Student: The target is Ragulator complex protein LAMTOR5: MIRPLTLVCMLCVRMKNPSIVGVLCTDSQGLNLGCRGTLSDEHAGVISVLAQQAAKLTSDPTDIPMVCLESDNGNIMIQKRDGITVAVHKMAS
The starting antibody Fv is: VH: QVQLQESGPGLVKPSETLSLTCTVSGGSDDDYYDSWIRQPPGKGLEWIGYIDDDEYTDYNPSLRSRVTISVDTSKNQFSLKLSSVTAADTAVYYCARNTLSDDDGDEAEVIWGQGTMVTVSS VL: DIQMTQSPSSLSASVGDRVTITCQASQDIIKYFNWYQQKPGKAPKLLIYDASTLYTGVPSRFSGSGSGTDFTFTISSLQPEDIATYYCQQAIKFPLTFGLGTKVDIK

Here is the predicted structure of the unmutated complex.
Amino acid sequence: MIRPLTLVCMLCVRMKNPSIVGVLCTDSQGLNLGCRGTLSDEHAGVISVLAQQAAKLTSDPTDIPMVCLESDNGNIMIQKRDGITVAVHKMAS
Amino acid sequence: QVQLQESGPGLVKPSETLSLTCTVSGGSDDDYYDSWIRQPPGKGLEWIGYIDDDEYTDYNPSLRSRVTISVDTSKNQFSLKLSSVTAADTAVYYCARNTLSDDDGDEAEVIWGQGTMVTVSS
Amino acid sequence: DIQMTQSPSSLSASVGDRVTITCQASQDIIKYFNWYQQKPGKAPKLLIYDASTLYTGVPSRFSGSGSGTDFTFTISSLQPEDIATYYCQQAIKFPLTFGLGTKVDIK
């Protein structure tokens, strides 16, 4: 998907899925670029650190790891893309 | 073809509420967000805020205490209210739509209205 | 808020000249960055998005480059219809912010 104008388009597309209850994007320094739902500004730093530490587990720079935090409240999936860290909170369907 | 047109009073008295409506015609119901942008005479562009098709909003912090953006989907309209206006709010006001592309190969569209001049004067 | 510092504020050039405008962001915006053209009395028109991708219908004499904090807009051969004010805009974070503009005139 090509998103030529704003990062907000990416957040809006993810919130169209009814299983997704939270989204958050951070920059490479952990600053909040935008969030909706169950994920908020206070989560940005922790999510960024998790993504950065997970990247150290791979030796192939093209192999982008995804961090999945599974709990009774569904999953939080975290992945770094194009200098942006994206977190999605998905409840069980 | 999507088209946007601003409407509303061109003259507003100080301390009153500036109220503008943007009417959207044409096009598909692709996901989108709609914005208000203003430009004081001879000056640059200032983003005011947006509302998307799920009615999420965000506003420029400099204006947040005075701004409300709303939508009336039955009329294909979205609106701006700016309260407690002063001469500093004199500007051309634009509405704009950005389509949200979720399809491979489709380019997102950016459509601007023609703009409407609003003067704040006694 | 992300400040966009655009230079020069104005320039004059002859038809056929190469014109270069720069824009600097106060923090890293990767490539979430746009260039707009505005002619007097008209709404801005998008020319370039994602720092370097031409919007549909935009002439190939317009180009953009850069990433991170430093961005450049170029008109390879200035034409009379290119008289306008050009604005840069960051598109990574709300509030969306614009440069102050560069007025381009023909000598």
How does it sit?

Tutor: All structures and outcomes here are computed predictions, not assay results. Heavy and light residues carry H: and L:, target residues have no prefix, and each chain is numbered sequentially. The heavy loops meet a target helix at V8, C9 and C12, with aspartates pairing with K16 and R36. The light chain touches L5 through V8, plus L33, G83 and I84.

Student: What does H:Y50N do? The tyrosine rests against V8 and hydrogen-bonds to R36.

Tutor: The predicted effect is neutral, so the start remains the running best. Asparagine finds no lasting contact, the binder shifts, and H:D31 gains a salt bridge to K16, which may compensate.

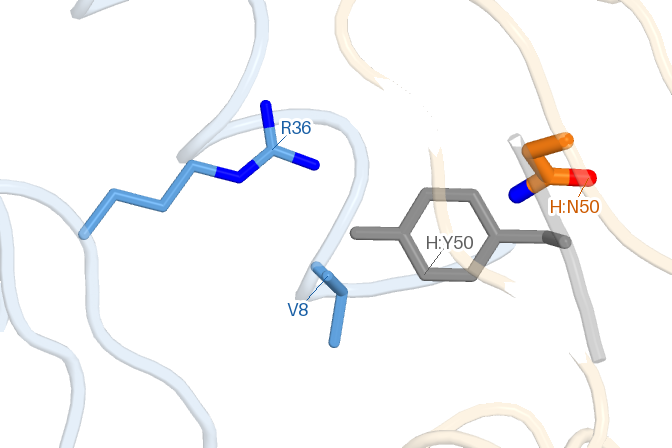
H:Y50N beside V8 and R36, with the old side chain gray, the new one orange and target residues blue. Dashes in these pictures mark polar contacts in a single prediction; only those that persist from model to model count as bonds in the text.

Student: And L:I30Y+L:Y32A+L:I92L? L:I30 touches G83 and I84, L:Y32 touches I84, and L:I92 meets L33.

Tutor: That is a large predicted loss and is dropped. No reliable pose emerges, so contacts cannot explain it or single out a mutation.

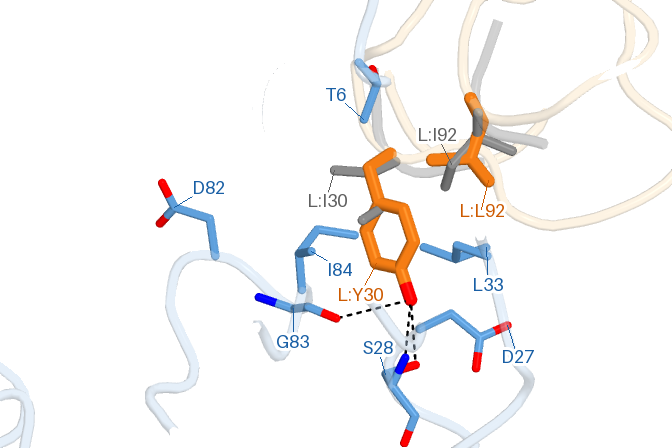
L:I30Y+L:I92L, with target residues including L33, G83 and I84.

Student: L:A91 lies against T6 and shares a backbone hydrogen bond with L7. What about L:A91T?

Tutor: It is about level by the score, and alanine stays. Threonine still touches T6, but the L7 bond goes, as do H:Y33's bond to T6 and the contacts of H:V110 and L:L46 with L5. A new H:D31 salt bridge to K16 may offset this.

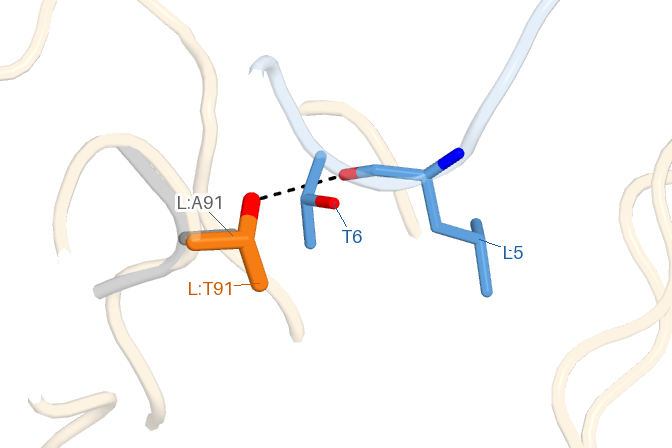
L:A91T beside L5 and T6.

Student: Next comes H:D52E+L:F94M. The aspartate touches C12 and pairs with R36, while the phenylalanine touches V8.

Tutor: The pair is superior by the score and becomes the running best. Both new residues keep those partners, L:Y32 gains L7, and H:D54 stops packing against K16. Glutamate's reach or methionine's flexibility may improve the fit, but this step cannot separate them.

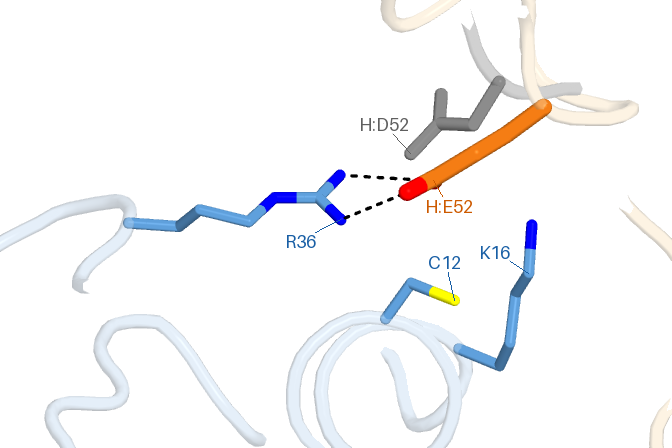
H:D52E with C12, K16 and R36.

Student: H:Y33 now rests on C9. How does H:Y33M fare?

Tutor: It is computed to be favorable and is carried forward. Methionine also touches C9, so the contacts leave the gain unexplained. Perhaps a flexible, nonpolar chain fits this helix face better than a rigid ring.

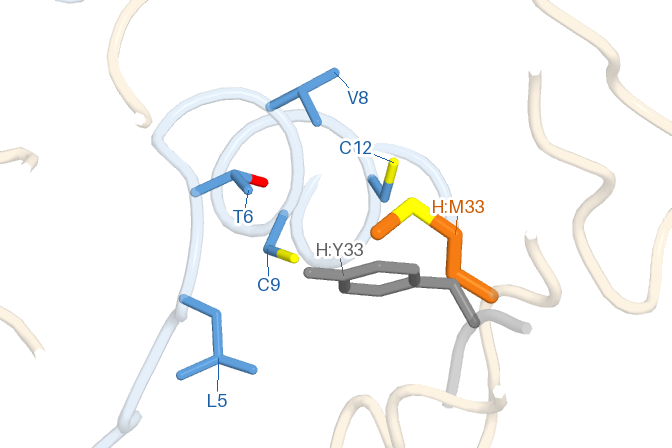
H:Y33M with L5, T6, V8, C9 and C12.

Student: What about H:E107D, where the glutamate only grazes R3?

Tutor: The prediction hardly moves, and glutamate stays. Aspartate brushes I2 instead. Shortening a peripheral side chain while keeping its charge probably alters little.

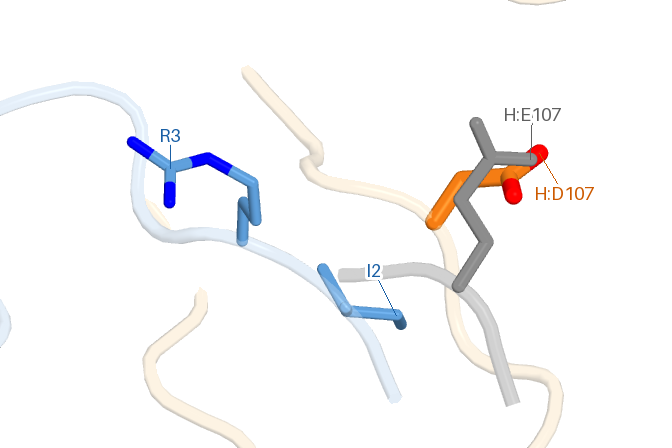
H:E107D near I2 and R3.

Student: And L:Y32W+L:D50W? The tyrosine contacts L7 and I84, and the aspartate has no stable partner.

Tutor: A predicted gain makes this the running best. L:W32 covers P4, T6 and L7, while L:W50 lies against R3. H:L100 picks up C12 and H:E107 picks up I2, though L:Y49 loses L5. The broad rings plausibly bury more of the target's N-terminal loop, with neither earning separate credit.

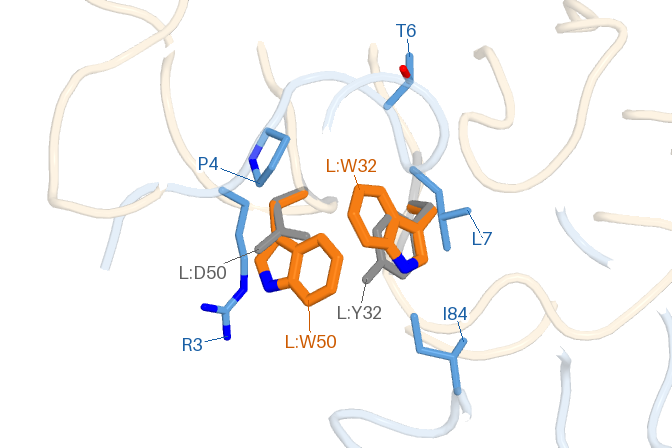
L:Y32W+L:D50W with R3, P4, T6, L7 and I84.

Student: L:A91 still has its T6 contact and backbone bond to L7. What happens with L:A91L?

Tutor: The predicted effect is strongly negative, so alanine remains. The complex has no dependable pose to inspect. Since threonine is tolerated, this spot near the target backbone may have room for small residues but not leucine.

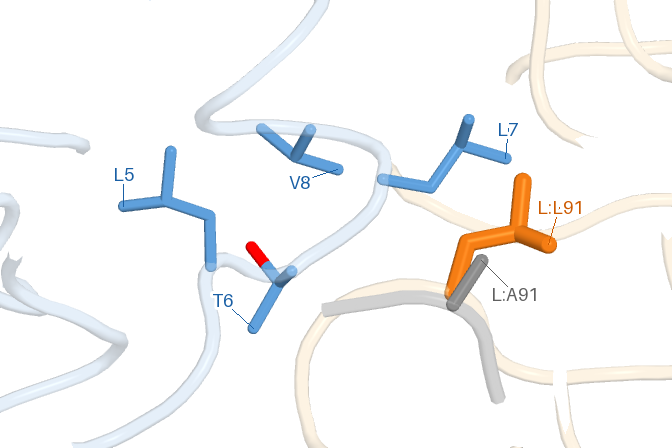
L:A91L with L5, T6, L7 and V8.

Student: How about H:E52D+L:W32S? The glutamate touches C12 and now pairs with both K16 and R36, and the tryptophan covers P4, T6 and L7.

Tutor: That design is far inferior by the score and is discarded. Aspartate keeps only R36, serine has no lasting partner, and the binder moves, separating H:L100 from C12 and H:E107 from I2. Lost reach, lost ring surface or both could be responsible.

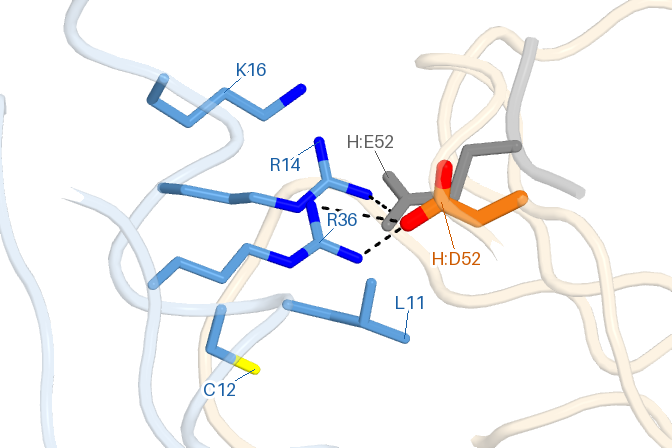
H:E52D with L11, C12, R14, K16 and R36.

Student: Take H:Y56W+H:L100W+H:D106P. The tyrosine leans on R36, the leucine meets C9, C12 and V13, and the aspartate skims I2.

Tutor: Together they are computed to be unfavorable, and none is kept. H:W56 and H:P106 retain the old contacts, but H:W100 touches only C9 and V13, and H:E107 loses I2. Tryptophan may fit the helix less neatly than leucine, although proline could also constrain the loop.

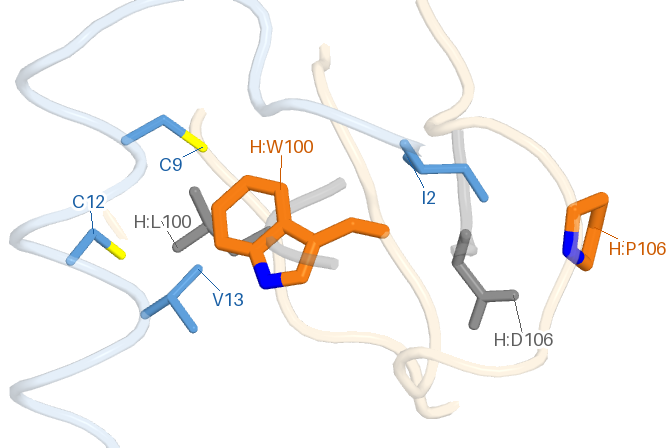
H:L100W+H:D106P with I2, C9, C12 and V13, the old binder overlaid on the new pose.

Student: What of H:D58N+H:D103W+L:K93I? Neither aspartate has a regular target contact, and the lysine touches L33.

Tutor: The predicted effect is positive, and all three join the running best. H:N58 remains without a partner and L:I93 keeps L33. H:W103 nestles among R3, P4, M10, R81, I84 and V86 and hydrogen-bonds to D82. Beside it, H:D102 pairs with R14, while H:D104 pairs with R81 and forms a backbone hydrogen bond with I2, which H:E107 releases. Tryptophan offers both a broad nonpolar face and a hydrogen-bond donor, so it may anchor the loop, though this step does not isolate it.

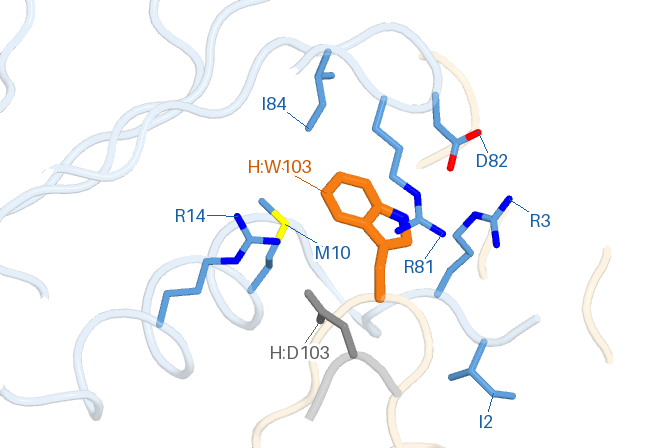
H:D103W with R3, M10, R81, D82, I84 and neighbors, the old binder overlaid on the new pose.

Student: H:E52 touches C12 and forms salt bridges with K16 and R36. What does H:E52M do?

Tutor: It roughly ties by the score, so glutamate stays. Methionine keeps C12 without the salt bridges, and H:D54 loses its own to K16. Meanwhile H:D31 pairs with K16, H:S101 hydrogen-bonds to the L5 backbone, and H:V110 touches L5. These may compensate, or length may matter more here than charge.

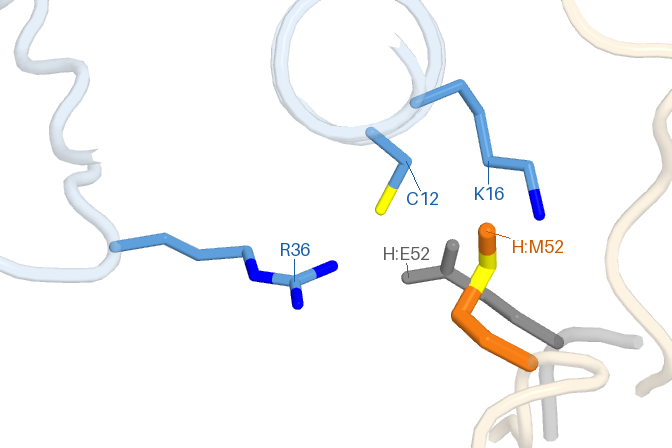
H:E52M with C12, K16 and R36.

Student: H:D53 also pairs with K16. What about H:D53E?

Tutor: No real change is predicted, and aspartate is retained. Glutamate loses the salt bridge and finds no replacement. With other acidic residues around K16, that pairing seems dispensable.

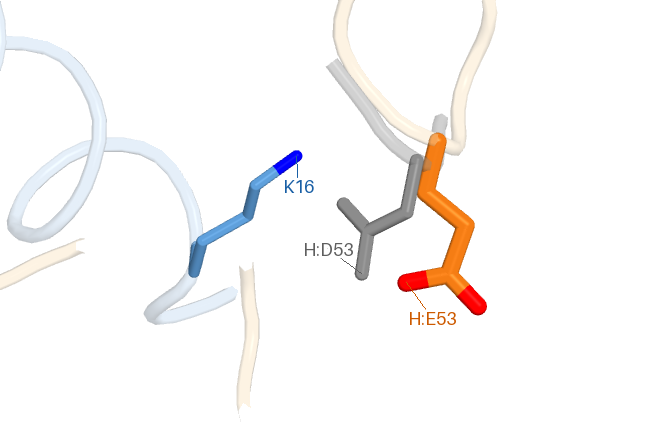
H:D53E with K16.

Student: And H:D53F+H:W103M+L:L96F? The aspartate pairs with K16, the tryptophan occupies the patch around M10 and I84 and bonds to D82, and the leucine touches T6.

Tutor: This brings a large predicted loss and is set aside. H:F53 has no firm contact, H:M103 touches only I2, and L:F96 meets T6 and V8. H:E52 and H:D54 lose their K16 bridges and H:D102 loses V13, although H:D31 pairs with K16 and L:Y49 reaches R3. Vacating the tryptophan's patch is a plausible cause, but either phenylalanine could contribute.

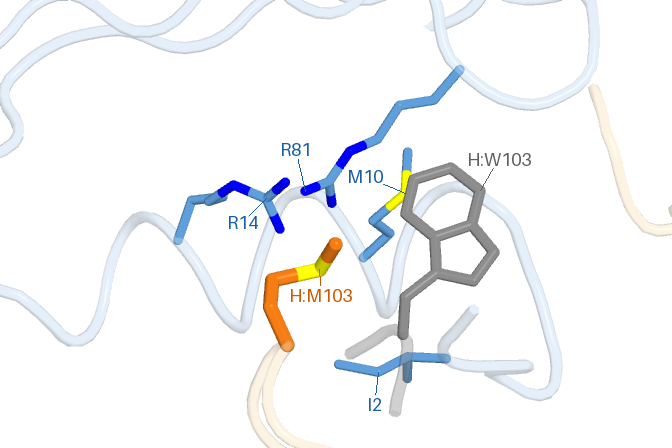
H:W103M with I2, M10, R14 and R81, the old binder overlaid on the new pose.

Student: What about H:Y50L+H:S101Y+H:D102Y? The tyrosine touches V8 and C12, and the serine grazes P4, L5, C9, M10 and V13. The aspartate lies against V13 and its salt-bridge partner R14.

Tutor: The combination is computed to be highly unfavorable, leaving the running best unchanged. None of the new residues holds a contact, and the pose moves. H:W103 loses R3 and P4, and H:E52 loses its K16 bridge, while L:I30 gains I84. Since H:Y50N is tolerated in the starting design, the bulky tyrosines in CDR-H3 are likelier causes, though unproven.

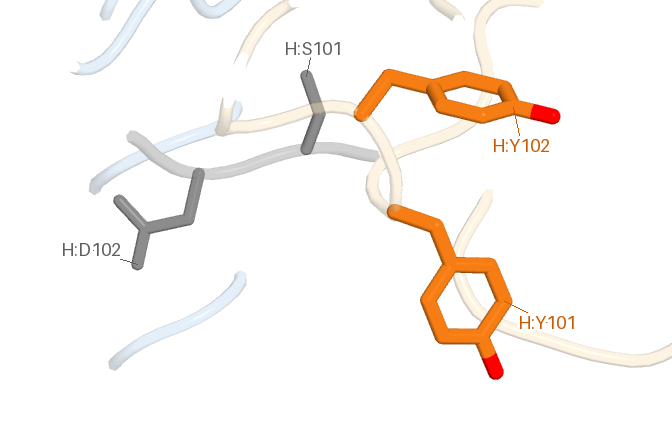
H:S101Y+H:D102Y, the old binder overlaid on the new pose, with no target residue near enough to draw.

Student: Which design is best overall?

Tutor: The one carrying H:Y33M+H:D52E+H:D58N+H:D103W+L:Y32W+L:D50W+L:K93I+L:F94M. It is far superior to the start by the score, with a confidently predicted interface: VH: QVQLQESGPGLVKPSETLSLTCTVSGGSDDDYMDSWIRQPPGKGLEWIGYIEDDEYTNYNPSLRSRVTISVDTSKNQFSLKLSSVTAADTAVYYCARNTLSDWDGDEAEVIWGQGTMVTVSS VL: DIQMTQSPSSLSASVGDRVTITCQASQDIIKWFNWYQQKPGKAPKLLIYWASTLYTGVPSRFSGSGSGTDFTFTISSLQPEDIATYYCQQAIIMPLTFGLGTKVDIK

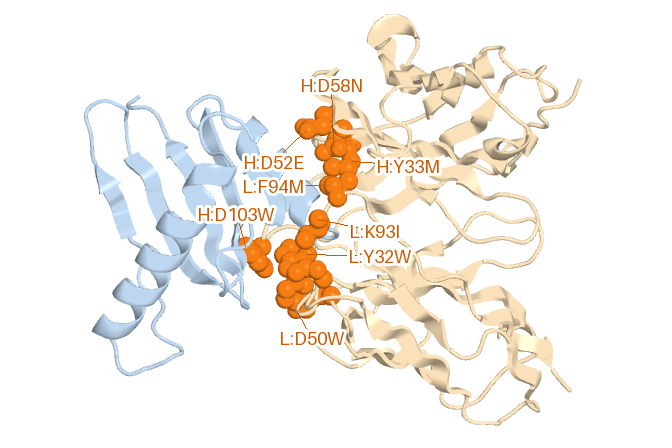
The whole final complex, target pale blue and binder pale orange, with side chains that differ from the start as orange spheres.

Student: So what does this target want from a binder?

Tutor: The predictions favor broad aromatics around its N-terminal loop and the adjoining patch: H:W103 by P4, M10 and I84, L:W32 over P4, T6 and L7, and L:W50 on R3, though each arrives alongside other mutations. Along the helix, they favor medium-sized nonpolar side chains such as H:M33, H:L100 and L:M94. Acidic H:D102 and H:D104 suit R14 and R81. An acidic CDR-H2 complements K16 and R36, but individual salt bridges there appear replaceable, and methionine does about as well as H:E52.

They disfavor leucine at L:A91, so keep that residue small. They also argue against combinations that shrink L:W32 or H:W103, or that put bulky rings at H:L100, H:S101 and H:D102.